# Side-chain replacements in a nanobody against adenylyl cyclase-associated protein

The target is the C-CAP/cofactor C-like domain of adenylyl cyclase-associated protein from Dictyostelium discoideum.

Target sequence: PSRPAVFALQGNKWSIEYQVNNKEIVIAEPDSRQTVYIFQCVNSLVQIKGKVNAITLDGCKKTSIVFENAISSCEVVNCNGVEIQVTGRVPSIAIDKTSGCQIYLSKDSLETEIVSSKSSEMNVLIPGATENDDLVELAI

Starting nanobody, numbered sequentially along the chain: QLQLVESGGGLVQAGGSMRLSCAASGTISPYAMGWHRQAPGKQRELVAKIFGFLPSYDDSVKGRFTISRDNTKNTVYLQMNSLKVEDTAVYYCAAYDARRGSFAYWGQGTQVTVSS

This is the structural model for those sequences.
Amino acid sequence: PSRPAVFALQGNKWSIEYQVNNKEIVIAEPDSRQTVYIFQCVNSLVQIKGKVNAITLDGCKKTSIVFENAISSCEVVNCNGVEIQVTGRVPSIAIDKTSGCQIYLSKDSLETEIVSSKSSEMNVLIPGATENDDLVELAI
Amino acid sequence: QLQLVESGGGLVQAGGSMRLSCAASGTISPYAMGWHRQAPGKQRELVAKIFGFLPSYDDSVKGRFTISRDNTKNTVYLQMNSLKVEDTAVYYCAAYDARRGSFAYWGQGTQVTVSS
Repeated sequence: PSRPAVFALQGNKWSIEYQVNNKEIVIAEPDSRQTVYIFQCVNSLVQIKGKVNAITLDGCKKTSIVFENAISSCEVVNCNGVEIQVTGRVPSIAIDKTSGCQIYLSKDSLETEIVSSKSSEMNVLIPGATENDDLVELAI
Repeated sequence: QLQLVESGGGLVQAGGSMRLSCAASGTISPYAMGWHRQAPGKQRELVAKIFGFLPSYDDSVKGRFTISRDNTKNTVYLQMNSLKVEDTAVYYCAAYDARRGSFAYWGQGTQVTVSS
């Protein structure tokens, strides 16, 4: 039996859990002290506006996130076929026990530290430094 | 090599809507995707592109066209609303190859004709 979907703020933690085929999840006005925890989501898209402290994807499949700014990190653990897009800044993206992780960086996140362990099929795309936003593929 | 096939073109009256689809032979998530168009006697022009999930548009179509992608189906869409006669063109789906620094994979095109 499926677990009920969760999209709630409890204290300073946004929890997004057990979402299936949901492309309309939006955290519109977070607080920069808040964290985002995305757990066991499948074929879903999460958009995070503004600035948050940290973001974690845990046990997600075919799931994508788009976020602007994270103060500390974006962590991807136990995932399969996920996509991460940073439109602003994040100091680091850590990938662990994950197969299939596509990362889209922004012009403001070119210095992001990307580390991985026990993971495979990872790609990083960086927009061009020109007005035309040319793409550069990097292997990890 | 990635193969792209457009569909959904045809004849439509001005003010109408049309949705184009672009089916890929393989995984599209590593590519920025774009729609270009070429009207008779004119140069081919980029109409919309999508980098990851972040779209951008030529000024002539902003607010009327929406590009989207479904990476699990390896498909890109162009929803065209409030169509004008000047939108008449062959529309091409293309994939941007970062190693080449250009749109390197192209479909055959689909004709869109907007009648007054």

Every structure and binding effect described here is computed rather than measured.

## 1. Arg100 to Pro, Ala104 to Tyr

Both replacements fall in the binder's CDR3, where neither original residue steadily touches the target. The candidate is predicted to weaken binding and is dropped. Tyr104 packs against and hydrogen-bonds to target Asp134, while binder Tyr96 loses its packing with target Asp134 and Leu135. The new contact may not repay that loss.

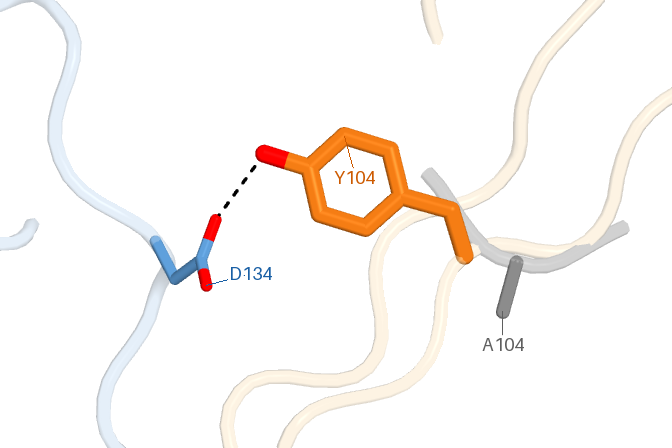
Ala104 to Tyr beside target Asp134, with the old side chain gray, the new one orange and the target blue. Dashes in these pictures mark polar contacts in a single prediction; some don't hold up in repeat predictions, and the text doesn't count them.

## 2. Ser29 to His, Ala32 to Gln, Phe53 to His

In CDR1, Ser29 forms a backbone hydrogen bond to target Tyr104, and Ala32 touches target Leu135. Phe53, in CDR2, covers target Ser64, Val66 and Glu83. The modelled interaction gets much weaker, so the starting sequence remains the working design. No reliable bound arrangement emerges, perhaps because several contact points are disturbed together.

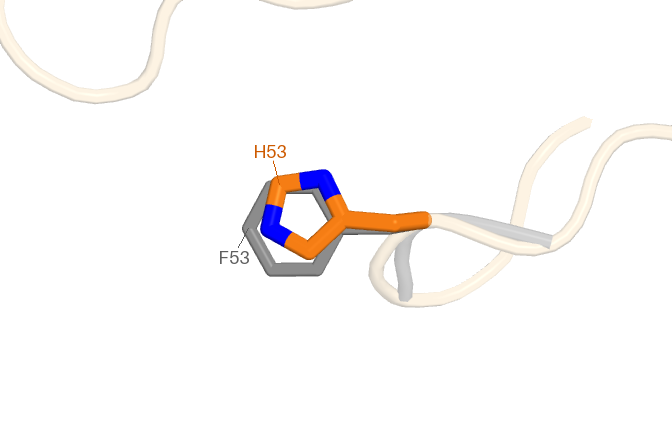
Phe53 to His, with the old binder laid onto the new pose.

## 3. Ala104 to Tyr

Binder Ala104, which lacks a steady contact, is now replaced alone. This is expected to reduce affinity and is not kept. Tyr104 finds no lasting partner, and binder Ala32 loses target Leu135 while framework residues reach target Glu131. The cost of the larger ring appears indirect.

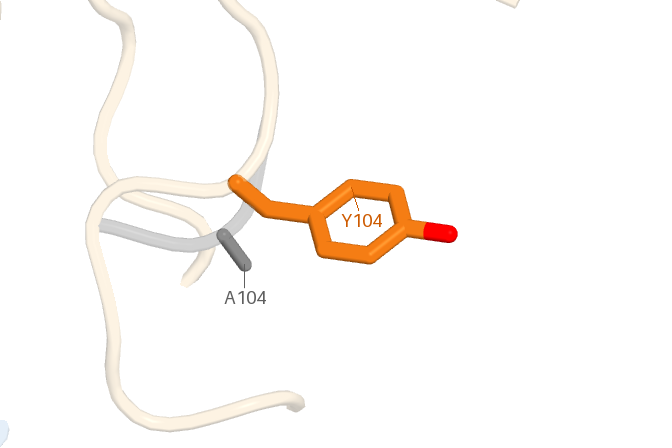
Ala104 to Tyr, with no target residue near enough to draw.

## 4. Tyr96 to Lys

Tyr96, in CDR3, lies against target Asp134 and Leu135 and hydrogen-bonds to the aspartate. The candidate is less likely to bind, by the model, and Tyr96 stays. The binder cannot be placed with confidence. Although lysine could complement the nearby acid, a flexible charged chain is probably a poor substitute for the ring.

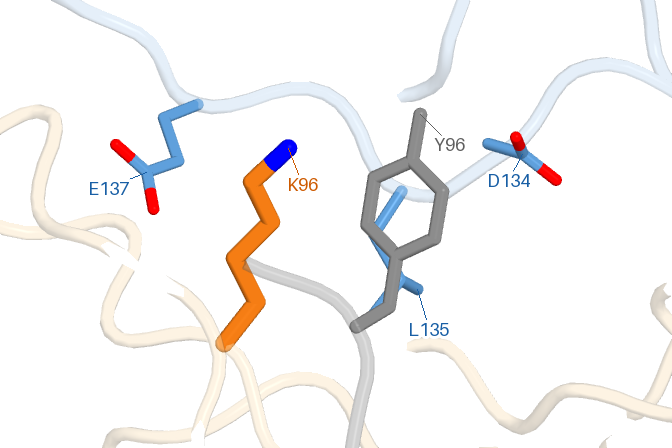
Tyr96 to Lys with target Asp134, Leu135 and Glu137.

## 5. Ser29 to Tyr, Phe51 to Leu

Binder Ser29 has a backbone hydrogen bond to target Tyr104. Phe51, in CDR2, sits among target Tyr104, Leu125, Ile126, Pro127 and Leu135. The pair is predicted to impair binding severely and is discarded. No dependable complex results. Leucine may fill this hydrophobic patch poorly, though added bulk at position 29 could also be responsible.

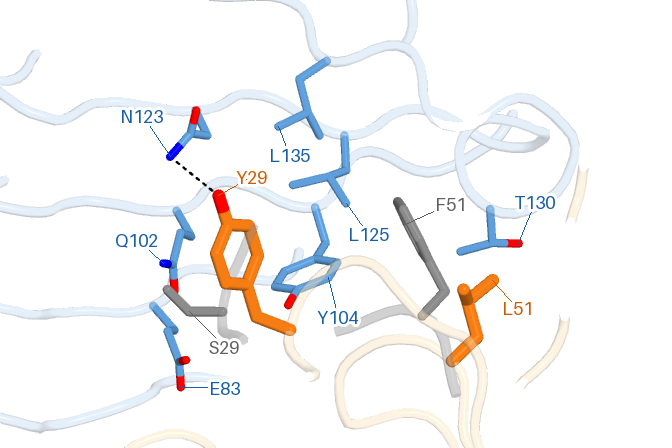
Phe51 to Leu and Ser29 to Tyr, with target residues including Gln102, Tyr104, Leu125 and Leu135.

## 6. Phe51 to Val, Ala98 to Gly

Binder Phe51 occupies the same hydrophobic patch, and Ala98 in CDR3 meets target Leu135, Val136 and Glu137. Replacing both is expected to reduce affinity sharply, leaving the working design unchanged. The binder's placement becomes uncertain. Both replacements remove nonpolar surface, a plausible cause, but their effects cannot be separated.

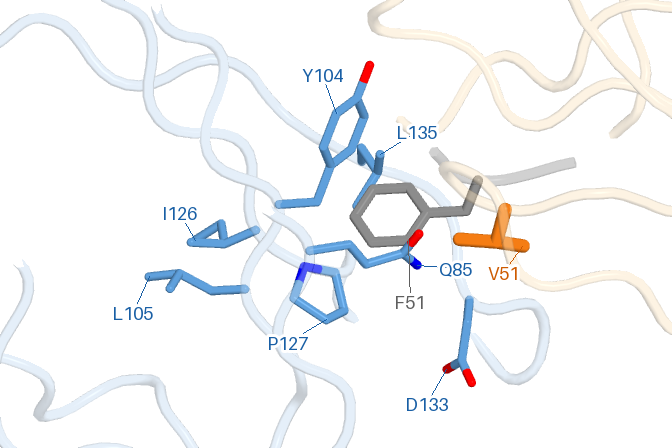
Phe51 to Val, with target residues including Tyr104, Ile126, Pro127 and Leu135.

## 7. Ala98 to Leu

The methyl group of binder Ala98 lies by target Leu135, Val136 and Glu137. With leucine, the modelled interaction gets weaker, so alanine is retained. Leu98 keeps target Leu135 and reaches Leu125 but leaves the other partners, and binder Ala32 also loses its contact. The longer chain may unsettle the neighbouring loops.

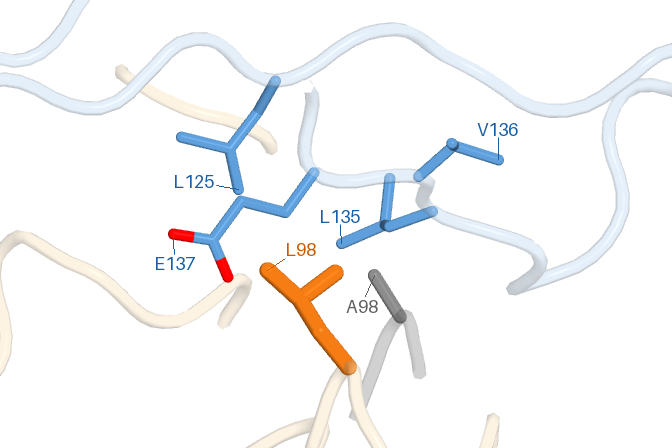
Ala98 to Leu with target Leu125, Leu135, Val136 and Glu137.

## 8. Pro30 to Leu, Phe51 to Tyr, Phe103 to Tyr

Pro30 in CDR1 only grazes target Gln102 and Leu125. Binder Phe51 fills the hydrophobic patch, and Phe103 in CDR3 has no steady partner. The candidate is predicted to improve binding slightly and becomes the working design.

Tyr51 preserves most of the ring's packing and adds hydrogen bonds to the target backbone at Leu105 and Leu125. Binder Leu30 meets target Asn123, framework Arg69 gains a salt bridge with target Glu83, and binder Tyr103 remains unengaged. The Tyr51 hydroxyl is a plausible contributor, although no candidate isolates it.

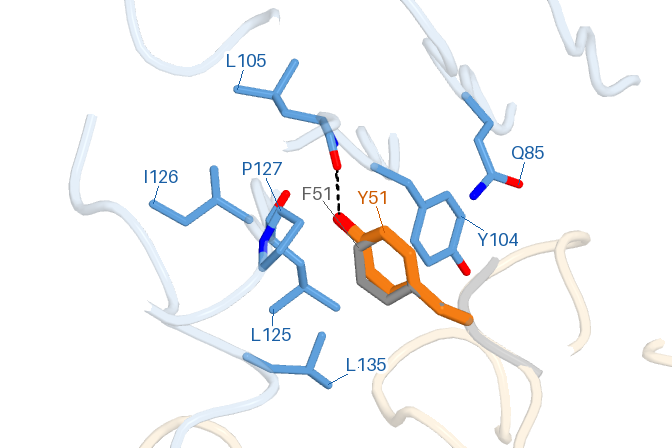
Phe51 to Tyr, with target residues including Tyr104, Leu105, Leu125 and Pro127.

## 9. Ser102 to Gly, Ala104 to Tyr

Neither CDR3 residue makes lasting contact in the working design. Together the replacements are predicted to weaken binding, and neither is adopted. Binder Tyr104 hydrogen-bonds to target Asn132, but binder Ala32 and Tyr51 both leave target Leu135. Again the tyrosine may disturb packing elsewhere.

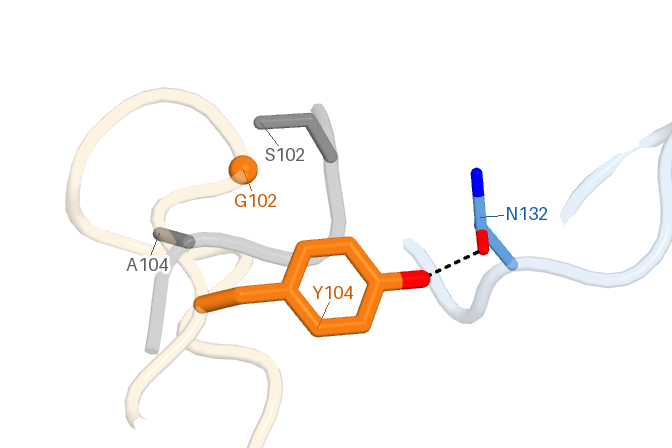
Ala104 to Tyr and Ser102 to Gly with target Asn132.

## 10. Arg100 to Pro, Ser102 to Gly

Binder Arg100 and Ser102 both lack steady target partners. This candidate is expected to enhance affinity and is carried forward. The binder shifts, bringing Pro100 against target Ile126, while binder Tyr51 trades target Leu135 for packing with Leu105 and Ile126. Proline restricts the backbone and glycine frees it, so a better-fitting CDR3 shape is a possible reason.

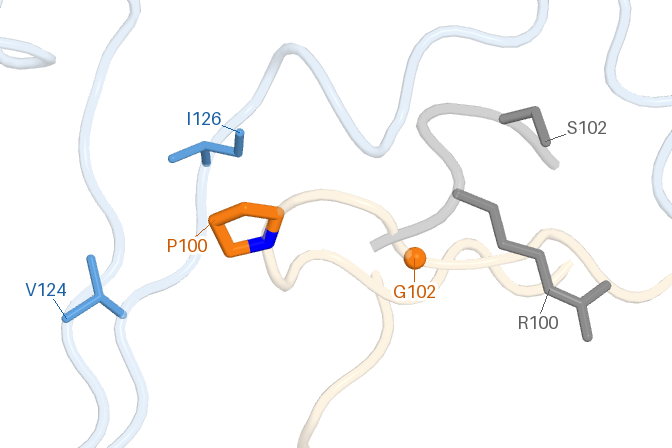
Arg100 to Pro and Ser102 to Gly with target Val124 and Ile126, the old binder laid onto the new pose.

## 11. Leu30 to Pro, Met33 to Val, Ala104 to Tyr

Binder Leu30 touches target Asn123, Met33 in CDR1 has no steady contact, and binder Ala104 now rests on target Leu135. By the model, the candidate is less likely to bind, and it is set aside. In a shifted complex, Pro30 meets target Leu125 and the new Tyr104 meets target Thr130. Binder Tyr51 loses packing with target Leu105, which may contribute, but no single replacement can be blamed.

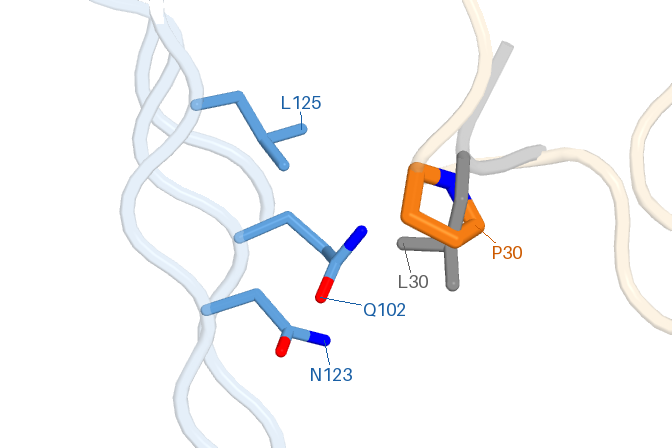
Leu30 to Pro with target Gln102, Asn123 and Leu125.

## 12. Ser29 to Tyr, Gly52 to Val, Ala98 to Gln

Binder Ser29 now makes its backbone hydrogen bond to target Gln102, and Gly52 in CDR2 brushes target Gln85 and Tyr104. Binder Ala98 touches target Leu125 and pairs backbone to backbone with Ile126. The modelled interaction gets far weaker, and the working design stands. No convincing placement is found, possibly because these closely approaching sites lack room for larger side chains.

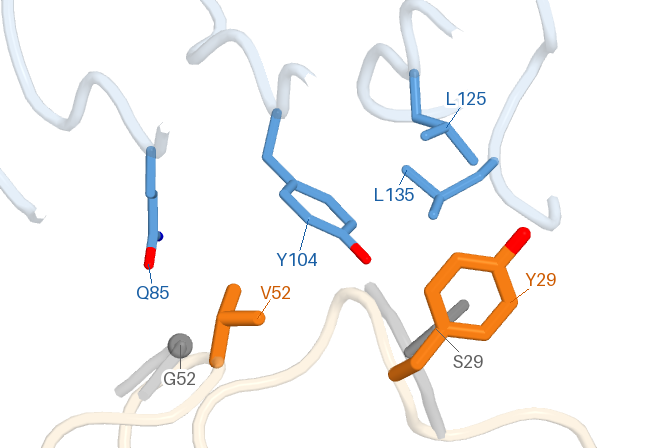
Ser29 to Tyr and Gly52 to Val with target Gln85, Tyr104, Leu125 and Leu135, the old binder laid onto the new pose.

## 13. Phe53 to Ile, Leu54 to Gln, Ala98 to Trp

Binder Phe53 covers target Ser64, Val66 and Glu83, its neighbour Leu54 lies on target Gln85 and Thr87, and binder Ala98 adjoins target Leu125 and Ile126. The set is predicted to impair binding greatly and is rejected. The bound geometry is unresolved. Lost CDR2 packing and crowding by tryptophan are both possible causes.

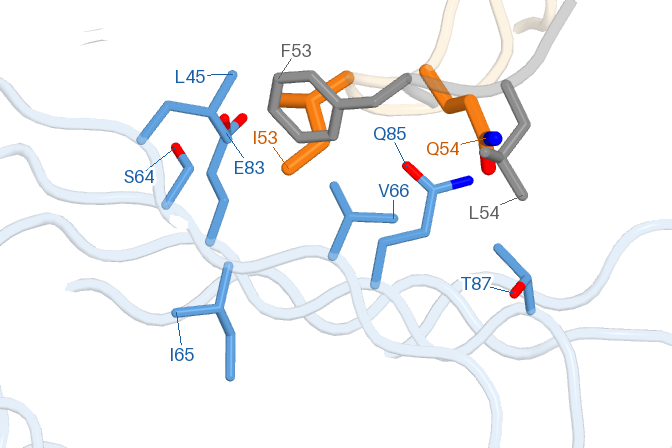
Phe53 to Ile and Leu54 to Gln, with target residues including Ser64, Val66, Glu83, Gln85 and Thr87.

## 14. Gly102 to Ser

Serine returns to binder position 102, where glycine has no steady contact. Predicted binding is essentially unchanged, and the working design keeps Gly102. The binder shifts, but Ser102 also finds no partner. This suggests that Pro100 supplies most of the gain in candidate 10.

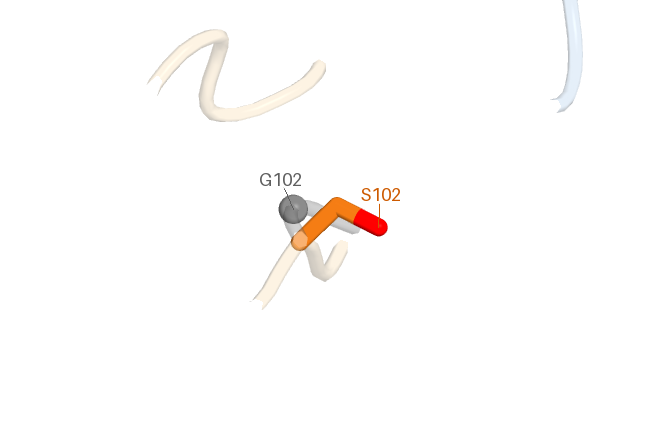
Gly102 to Ser, with no target residue near enough to draw.

## 15. Leu30 to Thr

Leu30 in CDR1 leans on target Asn123. Threonine is predicted to strengthen binding and enters the working design. Thr30 packs against target Leu125 instead, with other contacts unchanged. Its compact branched chain may fit better here, offering a methyl group to the leucine while tolerating polar surroundings.

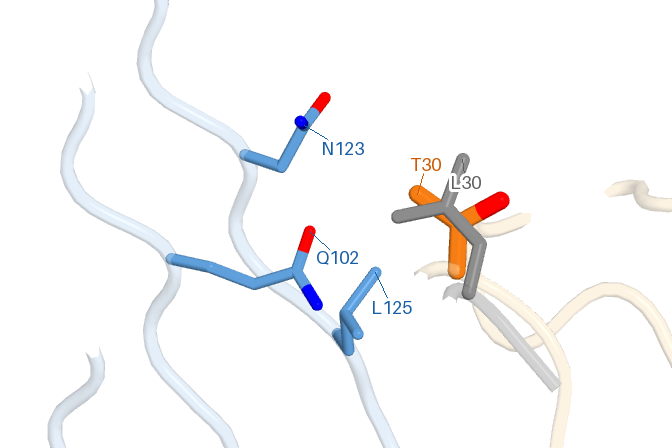
Leu30 to Thr with target Gln102, Asn123 and Leu125.

## 16. Thr30 to His

Binder Thr30 rests against target Leu125. Histidine is expected to reduce affinity, so threonine remains. His30 still touches that leucine, but the binder repositions. Reaching target Leu125 therefore seems insufficient, and the size and shape of the side chain probably matter.

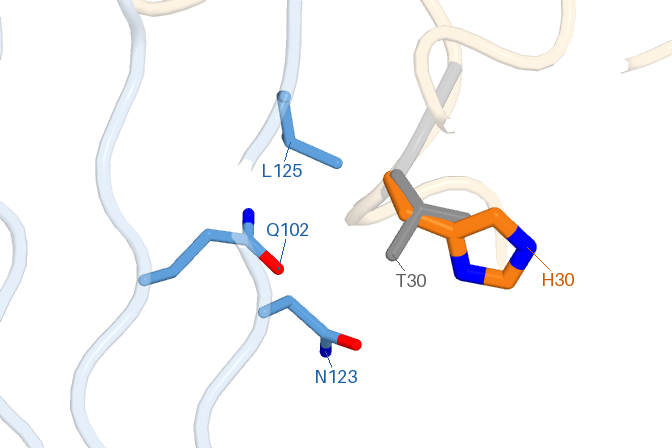
Thr30 to His with target Gln102, Asn123 and Leu125.

## 17. Thr30 to Leu, Ala32 to Val, Ala98 to Gly

Binder Thr30 and Ala98 both contact target Leu125, whereas binder Ala32 now has no steady partner. The model makes this candidate much less likely to bind, and it is not adopted. In the shifted complex, Leu30 returns to target Asn123, Val32 meets target Thr130, and Gly98 keeps only the backbone bond to target Ile126. Binder Leu54 loses its packing too. Candidate 15 implicates Leu30 in part, and losing the Ala98 methyl may add to the cost.

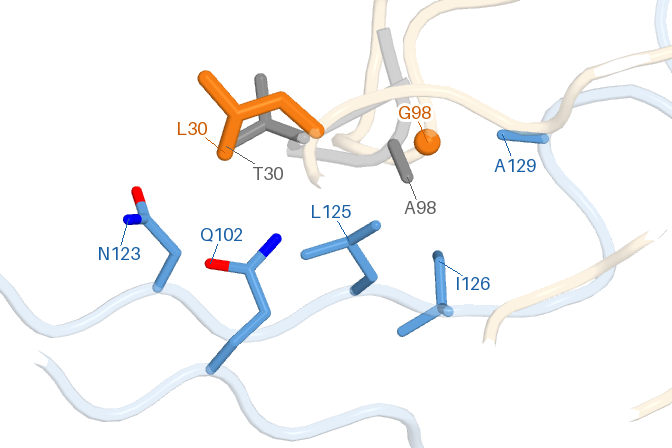
Ala98 to Gly and Thr30 to Leu, with target residues including Asn123, Leu125 and Ile126.

## Final design and predicted preferences

Candidate 15 is the best overall and is predicted to bind far more strongly than the starting nanobody, with a confidently modelled interface. It carries Pro30 to Thr, Phe51 to Tyr, Arg100 to Pro, Ser102 to Gly and Phe103 to Tyr.

Final sequence: QLQLVESGGGLVQAGGSMRLSCAASGTISTYAMGWHRQAPGKQRELVAKIYGFLPSYDDSVKGRFTISRDNTKNTVYLQMNSLKVEDTAVYYCAAYDARPGGYAYWGQGTQVTVSS

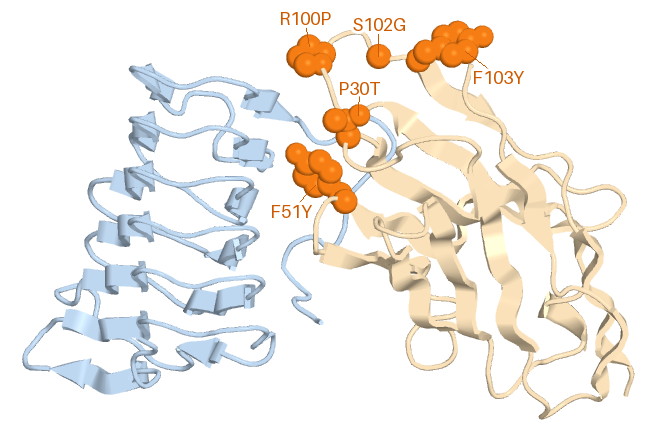
The final complex, with the target pale blue, the binder pale orange and side chains that differ from the start as orange spheres.

The predictions favor a binder anchored by CDR2. Position 51 suits an aromatic ring against target Tyr104, Ile126 and Pro127, with a hydroxyl able to reach the target backbone. Aromatic Phe53 and aliphatic Leu54 of the binder cover the surface around target Val66 and Gln85. Target Leu125 is best met by compact side chains, binder Thr30 and Ala98, with binder Arg99 packing alongside. Elsewhere in the binder, proline appears helpful at 100, and 102 accepts glycine or serine.

The predictions disfavor leucine or histidine at binder position 30, lysine at 96, leucine at 98 and tyrosine at 104. With less certainty, because the replacements come in combinations, they also argue against enlarging Ser29 or Gly52, losing the ring at 51, replacing Phe53 or Leu54, and trimming Ala98 to glycine.